# Reading the interface between a minibinder and YdeE

The target is YdeE, a predicted transcriptional regulator from Bacillota, possibly represented here by a single domain: MNTAITEKHIYGKRVRTNNQNTDAILNLWEEFLRLDLKGDVYGVYTNYESDFTGDYDLYIGTEEKLVEESNVIIPAGNYHVVEVDHNDPKGVFNAWVDIWNSDIKRAYKTDFEFYSKDGSIKIFLSVE

The starting binder has 86 residues: SFERAKEMARKAIRLGRRGEVESGRKEARRLIAYIGMDPLEAAHMFSQGRYKANVEGGEEPSFQRSYLLYAKALLQHVIEKEAAAQ

Backbone model:
């Protein structure tokens, strides 16, 4: 399913990494979680070197200016939305595996995980 | 062995309950390596636990709560892997 997203400014923390350097991903989440922020959280993937097998920037943050070490813009546009089974501890990972094994025409511009304070999780993919 | 893996997961949980999250995380890393779990799978489980800890709330700091959910999910992963091997 595709949906229109308005431009969002996300303030938080950043790392340049890839799917093989998982310590960098874990360390970024640990740094962010120690801040104990209660609202919606965004995991933003952008500045892809190539596709999901290459390097990217990962930002973790909020729309509120609570952490100003780094910021990123989620551009306005249409995104392909993937629902995540948030009751499954592997729900986010399984959703990514399904995406990687899919024929979705990904643009590899800016993609994001949206962790809602209401309990839902969604993945938004930039598409061609 | 699966018994050794379960012992490692239970230790990670005990450390988290005591608030010794750094030591618990080190034990979780040893467990992930020991059972050959995809580290990216584990990383996403950890990030997802943050969301669940935020929604559920609790008396402990949210970092400790999210770590505990993660450690418990690792134990469940070992149990499922053991069941699938039998």
């Amino acid at each position: 399913m595709n949906t229109a997203i308005t431009e969002k400014h996300i303030y938080g923390k950043r790392v340049r990494t890839n799917n093989q350097n998982t310590d960098a991903i874990l360390n970024l989440w640990e740094e962010f979680l120690r801040l104990d922020l209660k609202g919606d959280v965004y995991g933003v993937y952008t500045n892809y070197e190539s596709d999901f097998t290459g390097d990217y920037d990962l930002y973790i943050g909020t729309e509120e200016k609570l952490v100003e070490e780094s910021n990123v813009i989620i551009p306005a546009g249409n995104y392909h939305v993937v629902e995540v089974d948030h009751n499954d501890p592997k729900g986010v990972f399984n959703a990514w595996v399904d995406i990687w094994n899919s024929d979705i025409k990904r643009a590899y511009k800016t993609d994001f995980e949206f962790y809602s304070k209401d309990g839902s999780i969604k993945i938004f993919l930039s598409v061609e | 062995s699966f018994e050794r893996a379960k012992e490692m997961a239970r230790k990670a949980i005990r450390l988290g309950r005591r608030g010794e999250v750094e030591s618990g995380r080190k034990e979780a890393r040893r467990l992930i390596a020991y059972i050959g779990m995809d580290p990216l799978e584990a990383a996403h489980m950890f990030s997802q636990g943050r969301y669940k800890a935020n929604v559920e709330g609790g008396e402990e700091p949210s970092f400790q709560r999210s770590y505990l959910l993660y450690a418990k999910a690792l134990l469940q992963h070992v149990i499922e892997k053991e069941a699938a091997a039998q």

The site spans two helical stretches of the target, one carrying Leu26, Trp29, Glu30 and Leu33, the other Val92, Phe93 and Trp100. Beside them lie the target's loop from His86 to Lys90 and strands bearing Tyr115 and Ile121. The binder lays its third helix across this surface, supported by its second and fourth.

All structures and outcomes here come from comparing computed models, and none has been measured. Each step starts from the best design so far and is judged against it.

## The charged flank and the central helix

Does Phe63Arg retain, exceed or fall short of the starting design's binding? It is predicted to exceed it, so the change carries forward. On the binder's fourth helix, Phe63 rests against target Leu33 and Arg34. Arginine instead forms a salt bridge with target Glu30. That pairing may outweigh both the nearby positive charge of Arg34 and the loss of its bridge to binder Glu22.

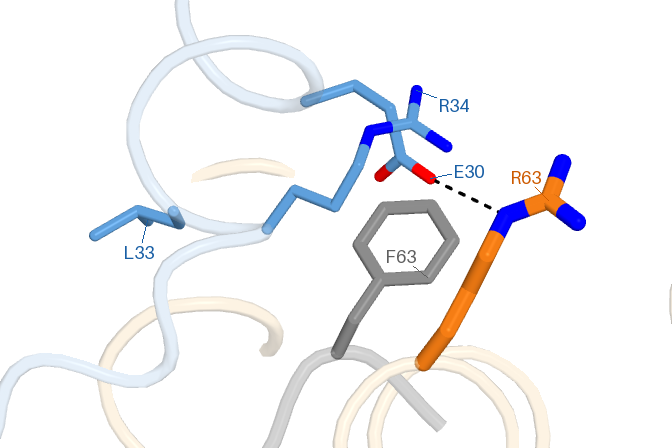
Phe63Arg, with the old side chain gray, the new one orange, and target Glu30, Leu33 and Arg34 blue. Here and below, any dashes link polar atoms that lie close in one sampled model; only those that persist from model to model count as bonds in the text.

Up, down or flat: where does Gln48His take binding? Flat, in the prediction, so glutamine stays. From the third helix, Gln48 hydrogen-bonds to the target backbone at His86, Asp88, Gly91 and Val92. Histidine keeps only the His86 bond but still lies against target Pro89. Either those bonds add little, or contacts gained elsewhere compensate.

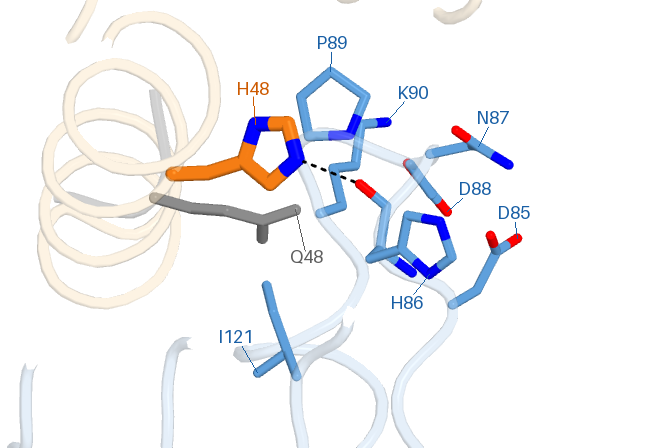
Gln48His beside target His86, Asp88, Pro89 and Ile121.

Would Tyr51Leu/Ser62Leu strengthen the grip? No, the modelled grip weakens. Leu51, on the third helix, still touches target Tyr115 and adds Ile121, but cannot make tyrosine's hydrogen bonds to the target backbone at Ser116 and Lys117. Leu62, on the fourth, gains target Leu33. The missing bonds are a plausible cause, though this step cannot separate the changes.

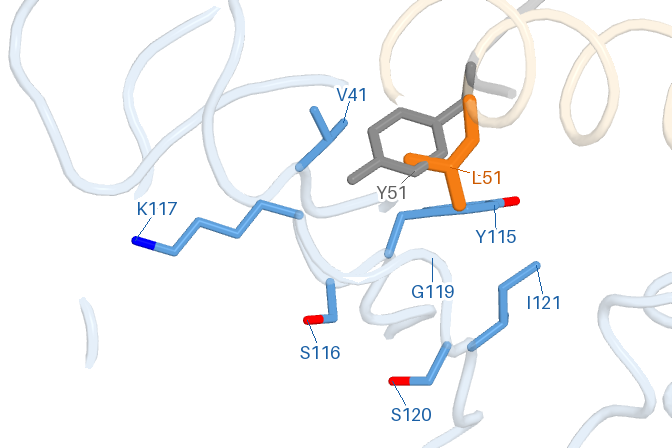
Tyr51Leu among target Tyr115, Ser116, Lys117 and Ile121.

Does Gln48Asn/Val55Ala cost us anything? Yes, a great deal of predicted binding. Of glutamine's backbone bonds, the shorter asparagine keeps only that to target Asp88, and it loses touch with Val92 and Ile121. Farther along the helix, Ala55 meets target Asp118, where valine grazes the neighbouring residues. Either shortening could be responsible.

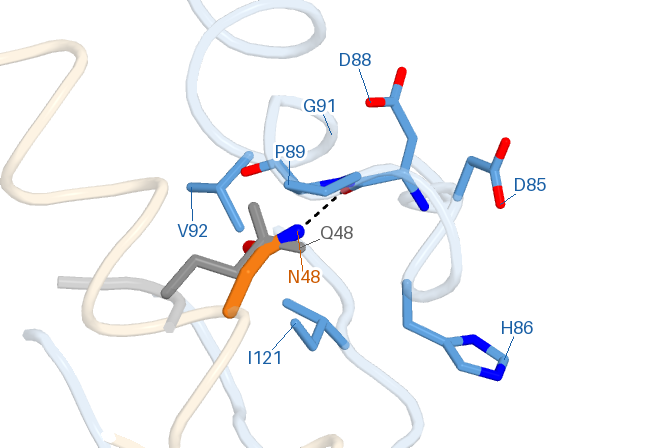
Gln48Asn with target His86, Asp88, Pro89 and Val92.

What is your call on Gln48Arg/Arg50Lys: keep, cut or indifferent? Cut, because computed binding is far worse. Arg48 bonds to the target backbone only at His86, while Lys50 stays against target Leu33 but loses arginine's bond to its backbone. A long, charged residue may fit poorly at 48, but the blame could be shared.

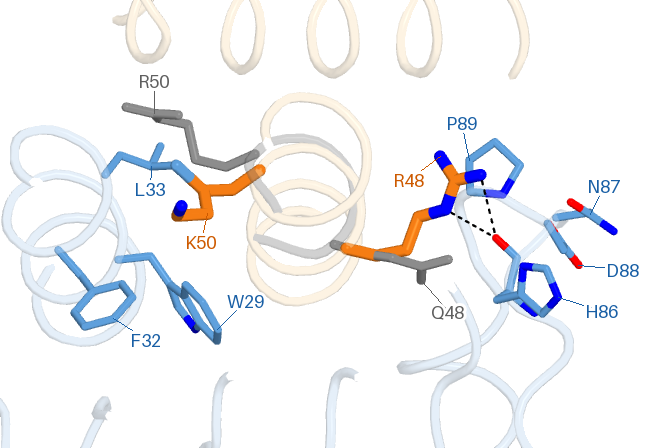
Gln48Arg/Arg50Lys with target Leu33, His86, Asp88 and Pro89.

Does Val55Asp match, beat or trail the best design so far? It is predicted to trail far behind. Valine only brushes target Ser116, Lys117 and Gly119, and aspartate finds no stable partner. Such light contacts hardly explain the loss, though a charge may be costly to place here.

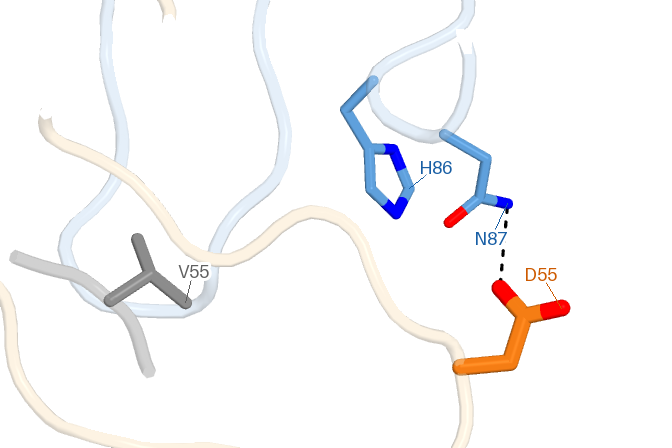
Val55Asp near target His86 and Asn87, with the old binder laid onto the new pose.

## Around the target's Phe93 and Lys90

Does His44Gln send binding up, down or nowhere? Down, by the prediction. Both side chains reach from the third helix to target Phe93. Glutamine may replace the ring-to-ring contact poorly while gaining no partner of its own.

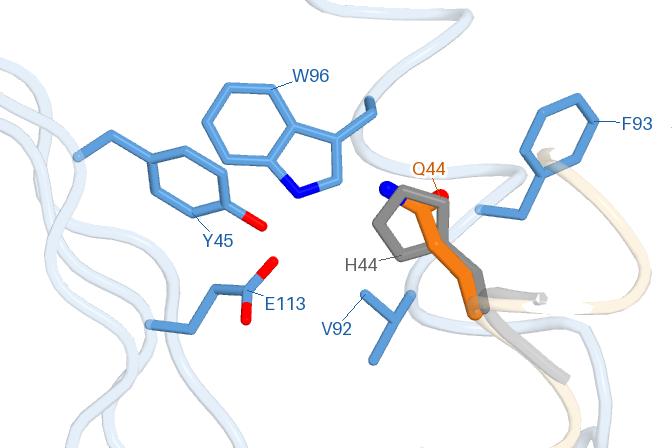
His44Gln facing target Val92, Phe93 and Trp96.

Would Glu80Tyr tighten the binder's hold? No, the predicted hold is far weaker. Glu80, on the fourth helix, forms a salt bridge with target Lys90, which neutral tyrosine cannot do. The variant cannot be placed reliably on the target, so this explanation is tentative.

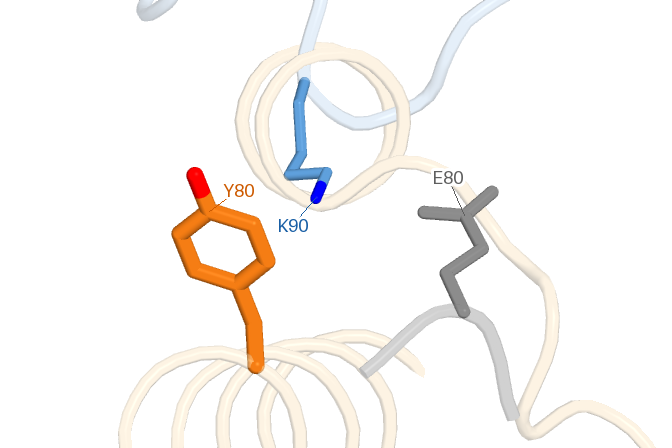
Glu80Tyr near target Lys90, with the variant laid onto the earlier design's pose.

Is there a price for Arg65Lys/Ala73Val, both on the fourth helix? Yes, computed binding drops. Arg65 sits near the like charge of target Lys38 and Ala73 touches target Pro89, whereas neither replacement keeps a steady contact. The bridge from binder Glu80 to target Lys90 also disappears, which may contribute.

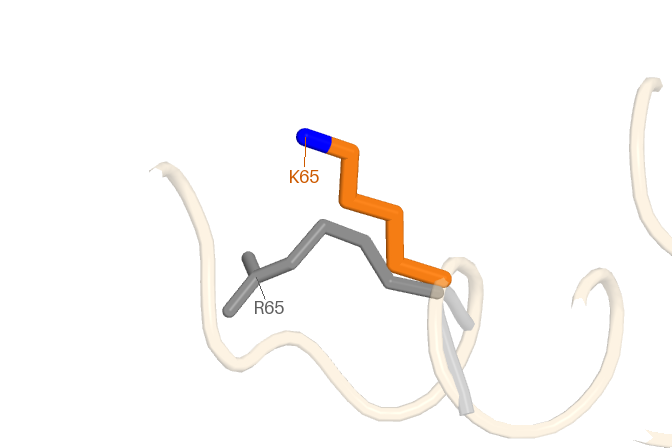
Arg65Lys, with the old binder laid onto the new pose and no target residue near enough to draw.

Should we keep Leu40Val, cut it or shrug? Cut it, as predicted binding falls sharply. Early in the third helix, Leu40 nestles among target Asn19, Thr22, Phe93 and Trp100. Valine, a carbon shorter, no longer reaches Trp100, suggesting that this pocket needs length as well as hydrophobicity.

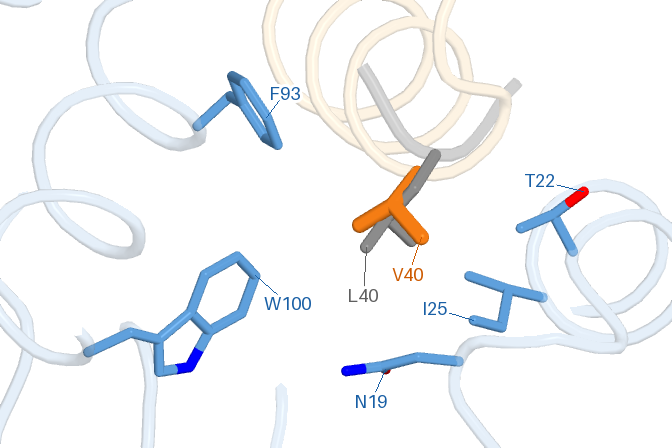
Leu40Val among target Asn19, Thr22, Phe93 and Trp100.

Does His44Arg retain, exceed or fall short of the binding we have? It roughly retains it in the model, and histidine stays. Arginine keeps the contact with target Phe93, hydrogen-bonds to target Tyr45 and Tyr115, and pairs with target Glu113. The cost of stripping water from these polar groups may cancel the gain.

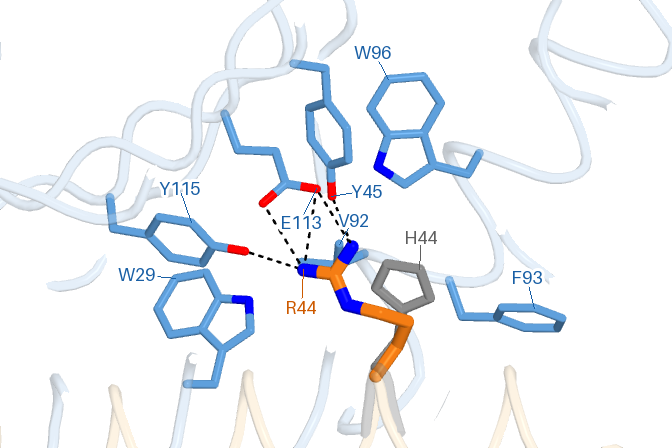
His44Arg with target Tyr45, Phe93, Glu113 and Tyr115.

Up, down or flat for His44Lys/Tyr51Met? Predicted binding goes down. Lys44, much like arginine, reaches target Tyr45 and Glu113. Met51 touches target Tyr115 but gives up the backbone bonds to Ser116 and Lys117. The resemblance to the Leu51 variant casts suspicion on losing tyrosine, although neither step tests that alone.

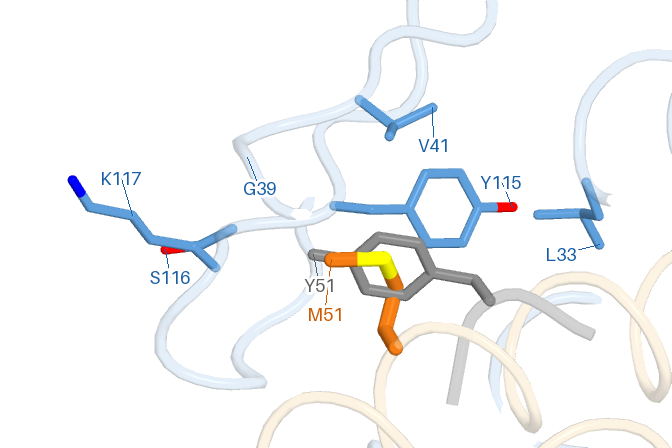
Tyr51Met beside target Tyr115, Ser116 and Lys117.

## Along the third helix and beyond its end

Would Glu59Asp improve the grip? No, it is expected to loosen it. This position lies in a binder loop, and neither acid makes lasting contact with the target. The contacts leave the result unexplained.

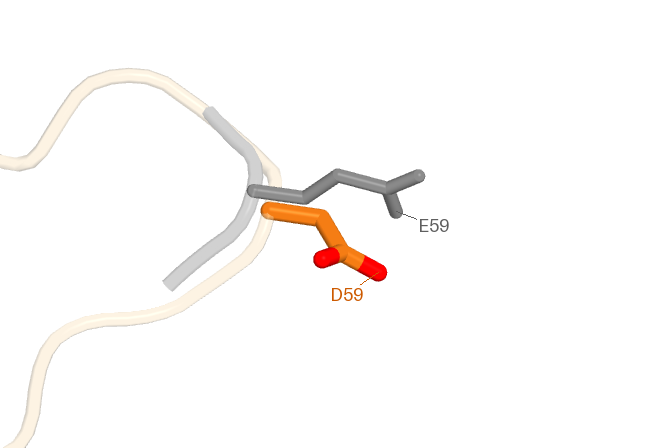
Glu59Asp, with no target residue close enough to draw.

Do we lose anything with Pro39Ala? Yes, predicted binding suffers badly. Proline rests on target Thr22, which alanine scarcely reaches. Proline also restricts the backbone, so it may help set the beginning of the third helix in place.

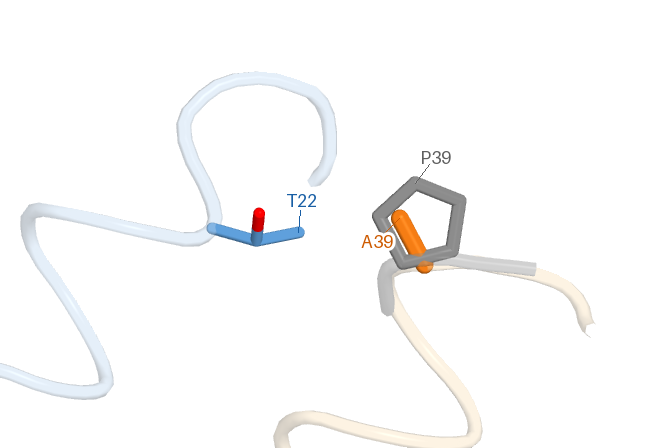
Pro39Ala next to target Thr22.

Keep, cut or indifferent on Ser47Ala/Ser62Leu? Keep: modelled binding improves, and both changes carry forward. Ala47, midway along the third helix, retains target Trp29 and adds Tyr115. Position 62 trades target Asp36 for Leu33. Each puts a nonpolar group against nonpolar surface, a plausible benefit, though neither can claim the credit alone.

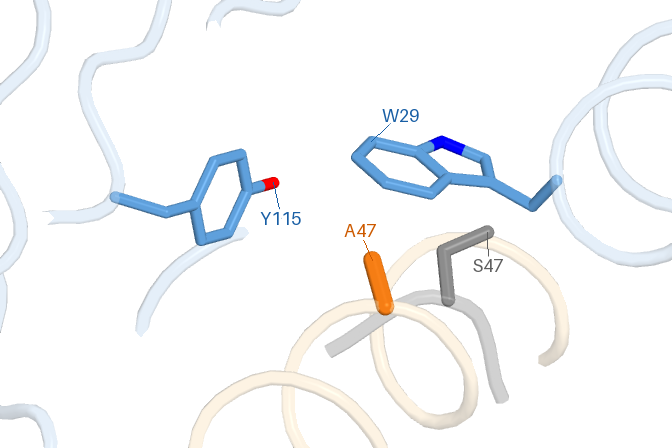
Ser47Ala with target Trp29 and Tyr115.

Does Leu62Ala equal, surpass or fall short of this new design? Its computed binding falls short. Alanine loses target Leu33 and only skims Asp36. This suggests that leucine's reach is useful, without telling us what binder Ala47 contributes.

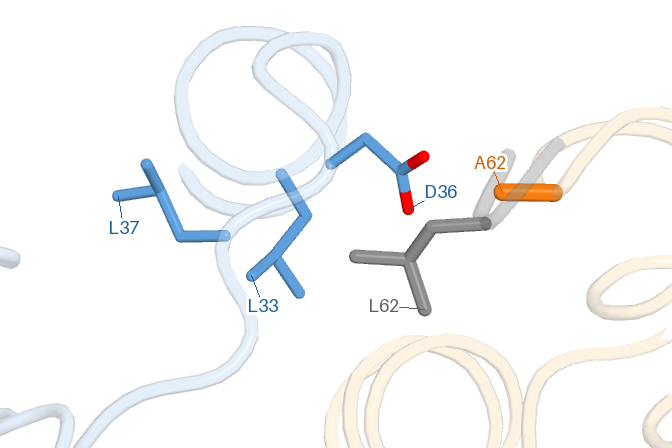
Leu62Ala near target Leu33, Asp36 and Leu37.

Which way, if any, does Pro39Gln move binding? Far down, in the prediction. Glutamine still touches target Thr22 and even hydrogen-bonds to it, but loses the contact proline now has with target Asp23. With both a small and a longer polar replacement faring badly, proline's shape or rigidity seems to matter.

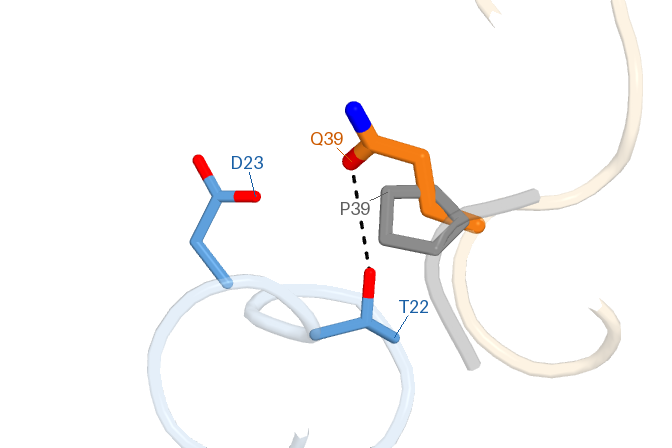
Pro39Gln beside target Thr22 and Asp23.

Would Gln48Val strengthen the binder's grip? Yes, it is predicted to, and valine is kept. It gives up glutamine's backbone bonds but stays against target Pro89 and Val92. Meanwhile binder Arg50 gains target Val41, and binder Tyr51 hydrogen-bonds to target His86. Compact, nonpolar valine may suit this patch because it has no polar group to pull out of water. Histidine's flat outcome also fits the idea that glutamine's bonds are dispensable.

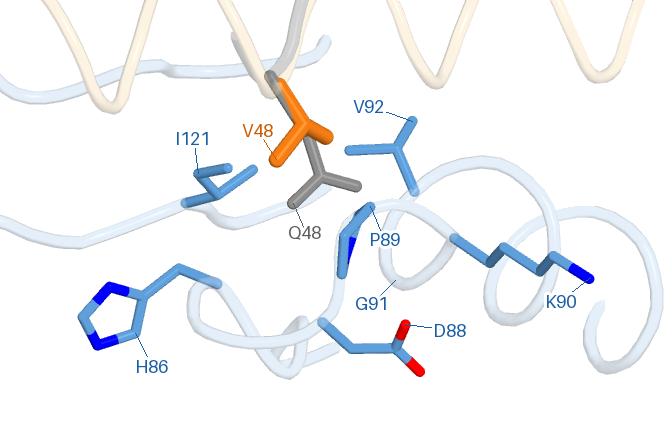
Gln48Val with target His86, Pro89, Val92 and Ile121.

## The whole interface

The best design overall carries Ser47Ala/Gln48Val/Ser62Leu/Phe63Arg. Its interface is modelled with confidence, and its predicted binding is far better than that of the start.

Its sequence is: SFERAKEMARKAIRLGRRGEVESGRKEARRLIAYIGMDPLEAAHMFAVGRYKANVEGGEEPLRQRSYLLYAKALLQHVIEKEAAAQ

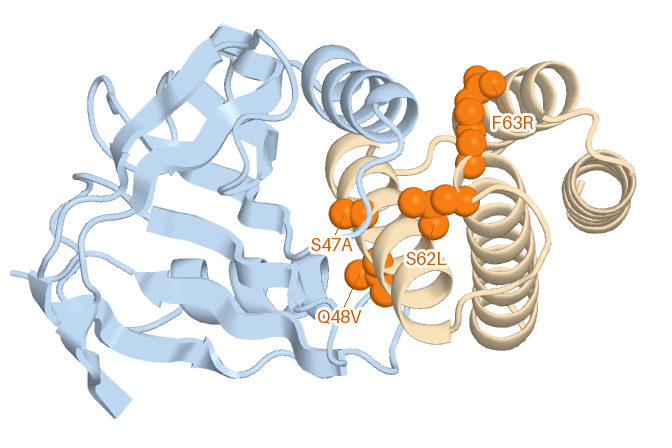
The final complex, with the target pale blue, the binder pale orange and side chains that differ from the start as orange spheres.

So what does this target want? The predictions favor a largely nonpolar face on the binder's third helix. It begins with proline at 39 against target Thr22 and leucine at 40, long enough to reach target Trp100. Small nonpolar residues follow, alanine at 47 by target Trp29 and Tyr115, and valine at 48 on target Pro89 and Val92. Binder Phe46 covers target Leu26, Trp29 and Leu33, though it is never varied. Histidine or arginine serves at 44, and tyrosine appears preferable at 51, where it both packs and hydrogen-bonds. The evidence at 47 and 51 comes only from paired changes.

On the fourth helix, the predictions favor leucine at 62 against target Leu33, glutamate at 80 opposite target Lys90, and arginine over phenylalanine at 63. The reason for that last preference is uncertain, since in the final model Arg63 lies on target Leu33 while binder Arg25 and Arg29 pair with target Glu30.

They argue against replacing binder Pro39, shortening Leu40, Glu59 or Leu62, and placing glutamine at 44, aspartate at 55 or tyrosine at 80. They also caution against choosing a side chain for its hydrogen bonds alone, since on this surface a compact nonpolar residue can be predicted to bind better than a well-bonded polar one.